Minibinder variants against Aeromonas hydrophila HypA

A tryptophan on a beta strand marks one side of this site on hydrogenase maturation factor HypA, from Aeromonas hydrophila subsp. hydrophila. Beside it runs the target's C-terminal strand, and beyond that lies its N-terminal helix.

Target sequence: MHEMSLAMAAIDLAAEQATQRGFTKVTALWLEVGSFSCVDPDTIAFCFEAAAKGTAVEGAQLHFQHQAAEAWCYDCNKTVTLTERGQACPECGGYKLRVAQGDSLRITDIEVS

Starting minibinder, 64 residues: QKKRIPFGQAEAFELISFLLTGKALNPPEDAKQFKDNPVFIKLLERFRGFFKEEYVDMVLEFLQ

A model of the two together, with the target as the first chain:
Amino acid sequence: MHEMSLAMAAIDLAAEQATQRGFTKVTALWLEVGSFSCVDPDTIAFCFEAAAKGTAVEGAQLHFQHQAAEAWCYDCNKTVTLTERGQACPECGGYKLRVAQGDSLRITDIEVS
Amino acid sequence: QKKRIPFGQAEAFELISFLLTGKALNPPEDAKQFKDNPVFIKLLERFRGFFKEEYVDMVLEFLQ
Repeated sequence: MHEMSLAMAAIDLAAEQATQRGFTKVTALWLEVGSFSCVDPDTIAFCFEAAAKGTAVEGAQLHFQHQAAEAWCYDCNKTVTLTERGQACPECGGYKLRVAQGDSLRITDIEVS
Repeated sequence: QKKRIPFGQAEAFELISFLLTGKALNPPEDAKQFKDNPVFIKLLERFRGFFKEEYVDMVLEFLQ
């Protein structure tokens, strides 16, 4: 179950960053979720709440930000924006596409106190 | 008093998420900055069992 593992990693890293900067609590996190990410935002939010209990991150608010999926189209020789895995190029209808971004999960910001 | 700050380990988390989802074939070059970070290394080893060992070994070798 990678959503629980991702939540645990996020919590550990966020708590470490807060401590290193002289803070004691993380009150919010901003997660950037790619359109092609294998993670479900609702599932990771549930795992996050459960995993955060008893830590400096307990009760923190999760904010999700969308990252558009982009792929290089070899027929068009340019980057195109995609909304679904397996989608044809919206410019030419071809399938010679290489995903360049939008398949990951990142933390961009935290709120500390 | 609440303060919003940049997450200074965004690339480290992204690298871990690639490893957990099985997509860490070409880890980011900036991962070198985390090779001596004990939290990053501990997390990387904690989740070794979720994906093919060769992906973890490739990242650890890259980081040295």

Binding has not been measured, and every structure and effect described here comes from a structure prediction model. Mutations are always in the binder, and each mutant is compared with the parent sequence, meaning the best design up to that point.

R4F ranks far lower than the parent sequence. On the binder's strand, R4 lies against target W30 and forms a salt bridge with target D109. The model finds no reliable placement for the mutant, plausibly because phenylalanine cannot pair with the acid.

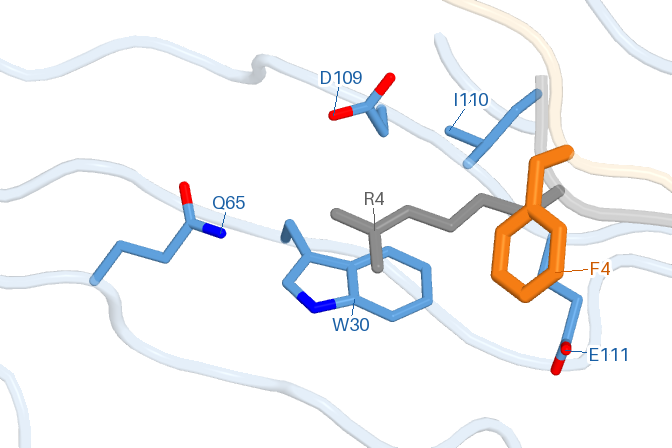
R4F near target W30, D109 and E111, with the old side chain gray, the new one orange and target residues blue. Here and below, any dashes link polar atoms that lie close in one sampled model; only those that persist from model to model count as bonds in the text.

F13I is expected to hurt. From the binder's first helix, F13 reaches both the target's helix (L6, A9, A10, L13) and its strand (L105, R106, I107). The mutant's position is uncertain, and a smaller, branched side chain may be unable to span this groove.

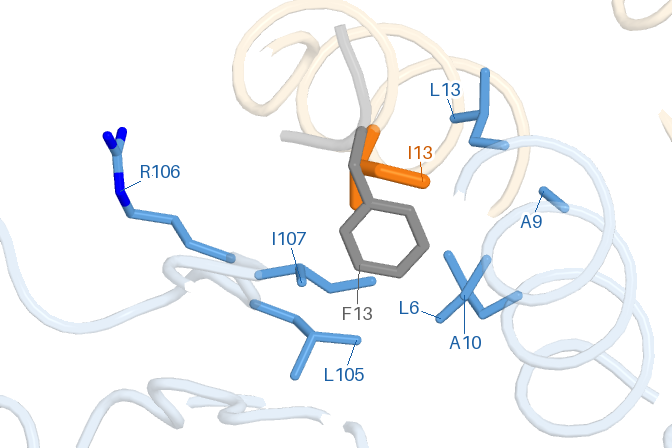
F13I among target L6, A10, L13, L105 and I107.

A10D comes out behind in the prediction. Binder A10, in the first helix, only grazes target R106 and I107. No dependable complex emerges with aspartate, which may be too large or too polar here despite the nearby arginine.

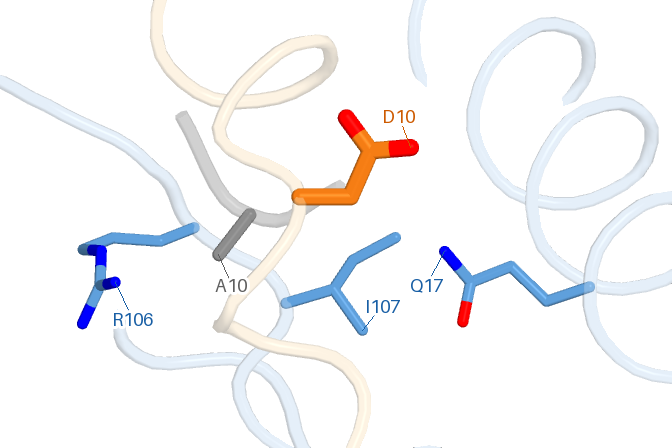
A10D laid onto the parent's pose, near target Q17, R106 and I107.

R4Y is less likely to bind, by the model, which cannot place it with confidence. Tyrosine offers a ring and a hydroxyl but, like phenylalanine, lacks the positive charge that arginine presents to target D109.

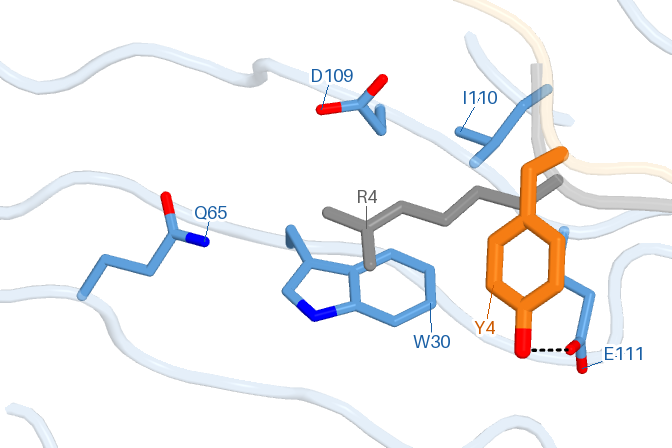
R4Y beside target W30, D109 and E111.

F47I/F51E ranks higher and becomes the parent sequence. In the binder's third helix, F47 touches target S5, whereas I47 has no steady partner. Loop position 51 goes from no lasting contact to hydrogen bonds with target H2 and S5, and binder S17 now meets target L105. Glutamate plausibly suits the polar start of the target's helix, but neither mutation is tested alone.

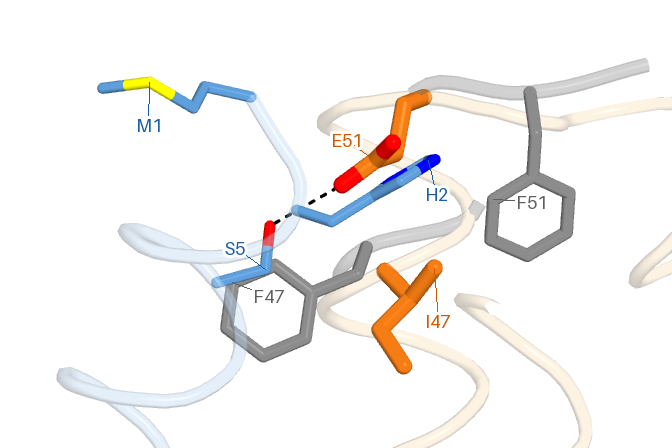
F47I/F51E near target M1, H2 and S5, with the old binder laid onto the new pose.

G8K falls behind in the prediction. This loop position keeps its backbone hydrogen bond to target Q17, and lysine adds packing there, while binder T21 loses target H2. The contacts give no clear explanation, though the loop may prefer glycine's flexibility.

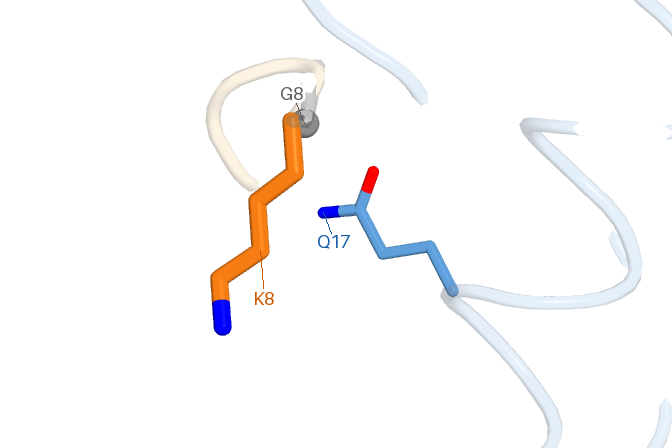
G8K beside target Q17.

K3M ranks lower. Binder K3 pairs backbone to backbone with target V112, but M3 pairs with target I110 and lies against target R21 and F23. Binder Q1 takes over the V112 bond, and binder R4 leaves target W30. Methionine seems to draw the strand into a less favorable register, two residues along.

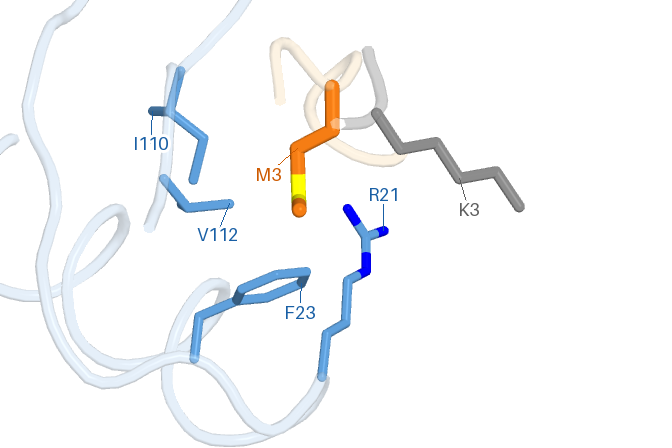
K3M near target R21, F23, I110 and V112, with the old binder laid onto the new pose.

F13H/E51R is far less likely to bind, by the model, and has no well-defined docking. It swaps the groove's phenylalanine for a polar ring and reverses the charge of the residue bonded to target H2 and S5. Either mutation could be responsible.

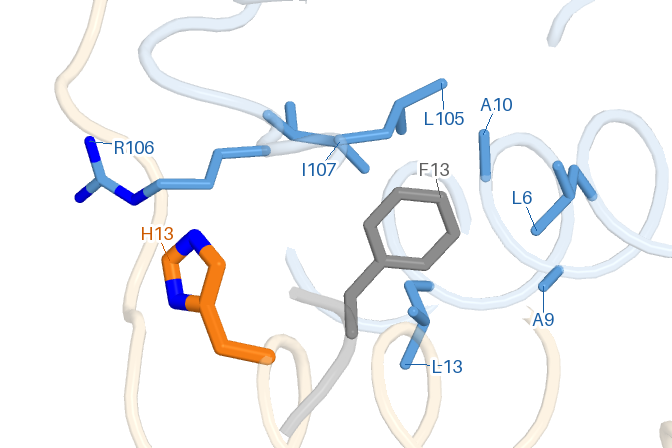
F13H among target L6, A10, L13, L105 and I107.

E14Y/L20Y, both in the first helix, is expected to hurt. Y14 still touches target S104 and R106, but trades glutamate's hydrogen bond and salt bridge with them for a hydrogen bond to target D103. Y20 keeps target L6 and adds target H2. The lost salt bridge may outweigh these gains, although the two effects cannot be separated.

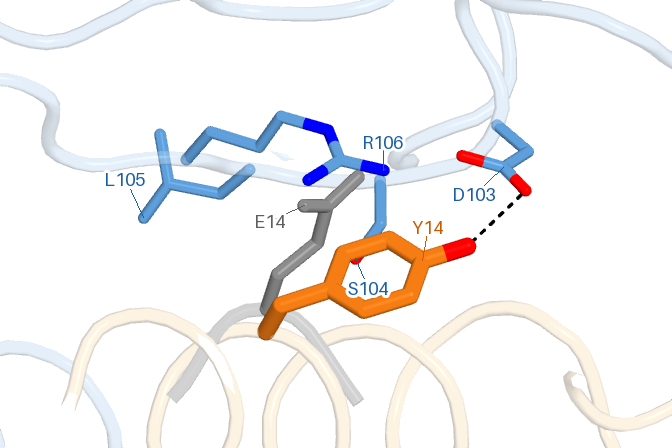
E14Y near target D103, S104 and R106.

Q1L/I5K comes out far behind in the prediction. Binder Q1 merely brushes the target's C-terminus, while I5 pairs with the backbone of target I110 and packs against it and target V112. The mutant has no trustworthy pose, and a charge in that nonpolar spot is the likelier, though unproven, cause.

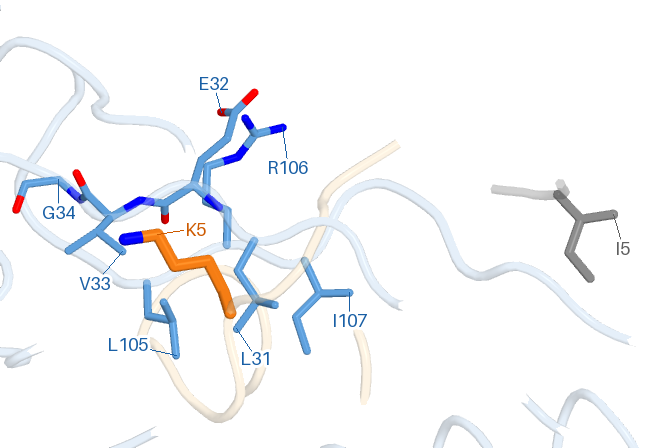
I5K laid onto the parent's pose, with target L31 to G34 and L105 to I107.

F18K ranks far higher and is carried forward. In the first helix, F18 simply rests against target D103, whereas K18 forms a salt bridge with it and touches target S104. A positive side chain appears to suit this acidic loop much better than a hydrophobic ring does. Binder K23 also reaches target D103, and binder F50 reaches target M4.

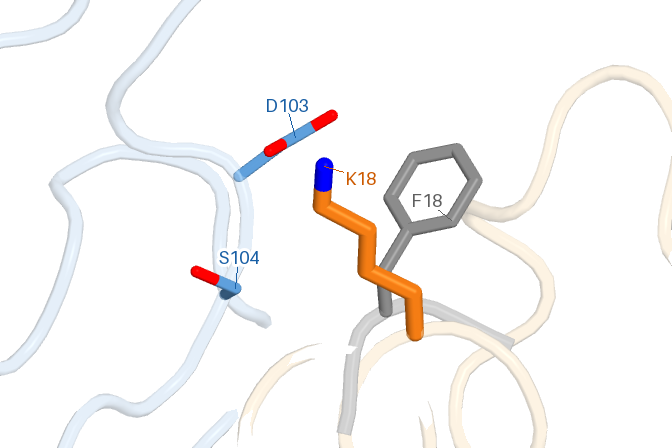
F18K beside target D103 and S104.

With F13N, the design is far less likely to bind, by the model, and its placement is unresolved. Small, polar asparagine is presumably a poor substitute for a ring packed among the target's leucines and alanines.

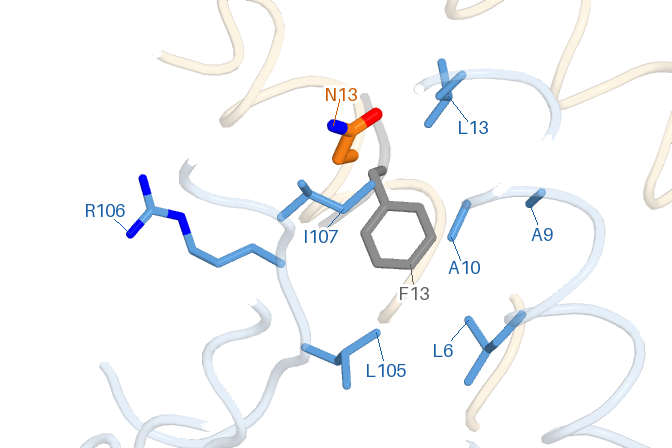
F13N among target L6, A10, L13, L105 and I107.

R4L/F13L ranks far lower. L4 still touches target W30 but has no salt bridge to target D109. Leucine at binder position 13 keeps the target's strand and A10, yet loses L6, A9 and L13 on the target's helix. Both losses fit the earlier mutants, and their shares are unknown.

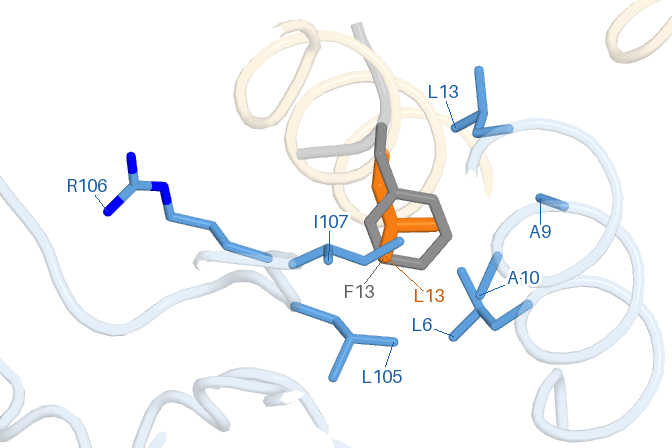
F13L among target L6, A9, A10, L13 and L105 to I107.

R4V/K23W is expected to hurt badly. Valine removes the charge that pairs with target D109, and tryptophan replaces a loop lysine near target D103 and R85. The model settles on no clear complex. Position 4 could account for this, so little can be concluded about K23W.

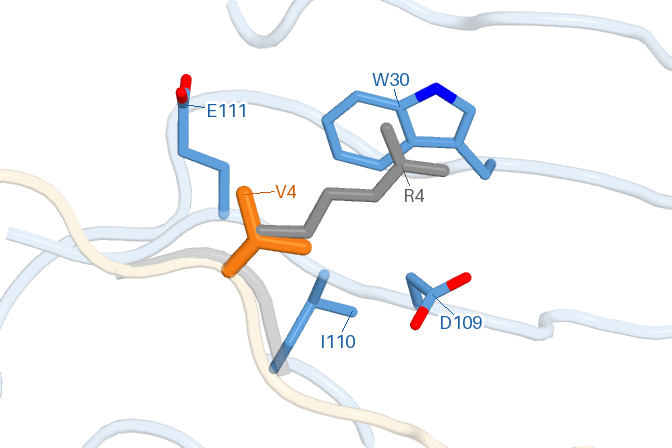
R4V beside target W30, D109 and E111.

I5M comes out about level in the prediction and is not kept. Methionine preserves the backbone bond to target I110, giving up target V112 while reaching target R21 and F23. This strand position seems to tolerate another nonpolar shape.

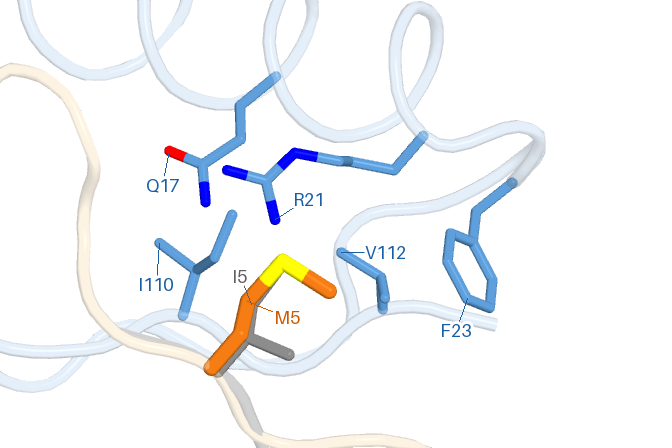
I5M near target Q17, R21, F23, I110 and V112.

L43A is expected to help and joins the parent sequence. In the third helix, L43 touches target A9, D12 and L13, of which alanine keeps only A9. Meanwhile binder I16 gains target A9, binder L20 gains target S5, and binder K23 bonds to the backbone of target F36. The smaller side chain may let the surrounding surface seat more closely.

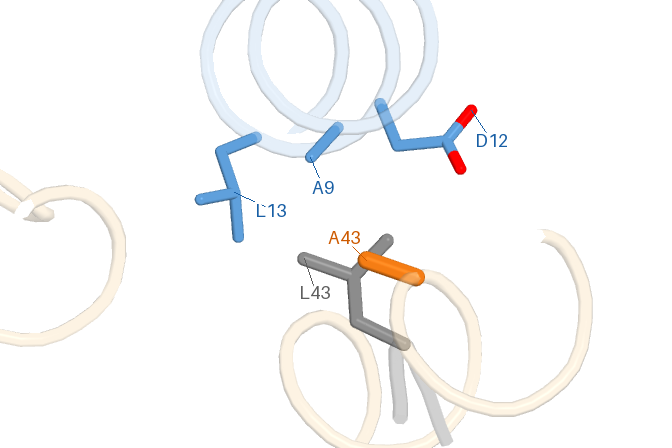
L43A beside target A9, D12 and L13.

L20K is less likely to bind, by the model. Lysine in this first-helix position still touches target S5 and L6, but loses leucine's packing and backbone hydrogen bond with target H2. Binder E51 also loses its bond to that histidine, suggesting that the charge disturbs the fit at the start of the target's helix.

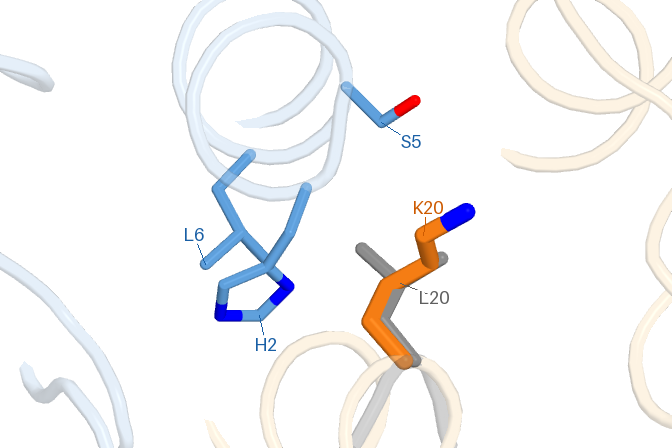
L20K near target H2, S5 and L6.

I47T ranks lower. In the current parent sequence I47 touches target S5, as does threonine, and the only loss is between binder V39 and target D12. The contacts do not readily explain the result, though threonine is generally less hydrophobic and less suited to a helix.

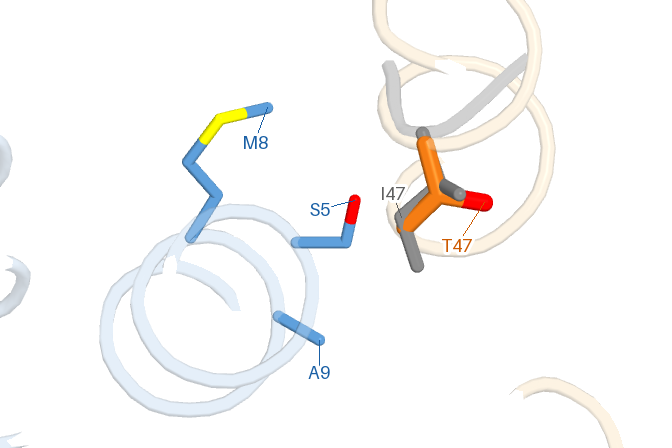
I47T near target S5, M8 and A9.

The best design overall carries F18K/L43A/F47I/F51E. It ranks far higher than the start, and its interface is predicted with confidence.

Final sequence: QKKRIPFGQAEAFELISKLLTGKALNPPEDAKQFKDNPVFIKALERIRGFEKEEYVDMVLEFLQ

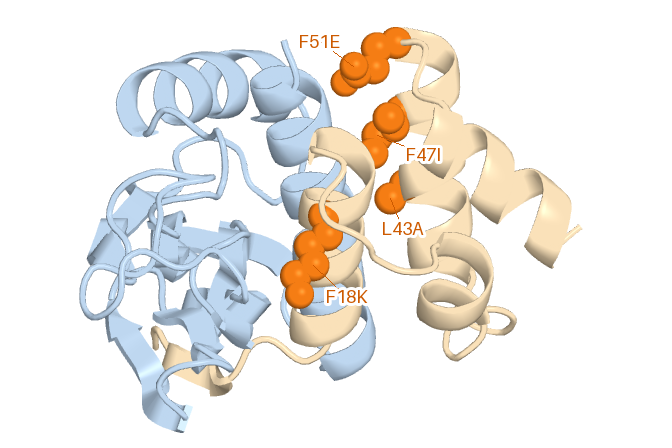
The final complex, with the target pale blue, the binder pale orange and side chains that differ from the start as orange spheres.

The predictions favor a binder strand paired with the backbone of target T108, I110 and V112. Along that stretch they prefer arginine at binder position 4, against target W30 and D109, and accept isoleucine or methionine at 5. Binder F13 fills the groove between the target's helix and strand, alongside F7, which is never varied. At the polar edge, binder E14 and K18 complement target R106 and D103, while the untested binder R46 pairs with target D12. Along the target's helix, the favored binder has leucine at 20, a small residue at 43, and the combination of I47 and E51.

The predictions argue against an uncharged residue at binder position 4, anything smaller or more polar at 13, and a methionine at 3 that shifts the strand. They also disfavor aspartate at 10, threonine at 47, and lysine at 8, 20 and probably 5. Extra contacts alone do not reliably raise a design's rank: the model appears to prefer matched charges at the rim and a well-fitted nonpolar center.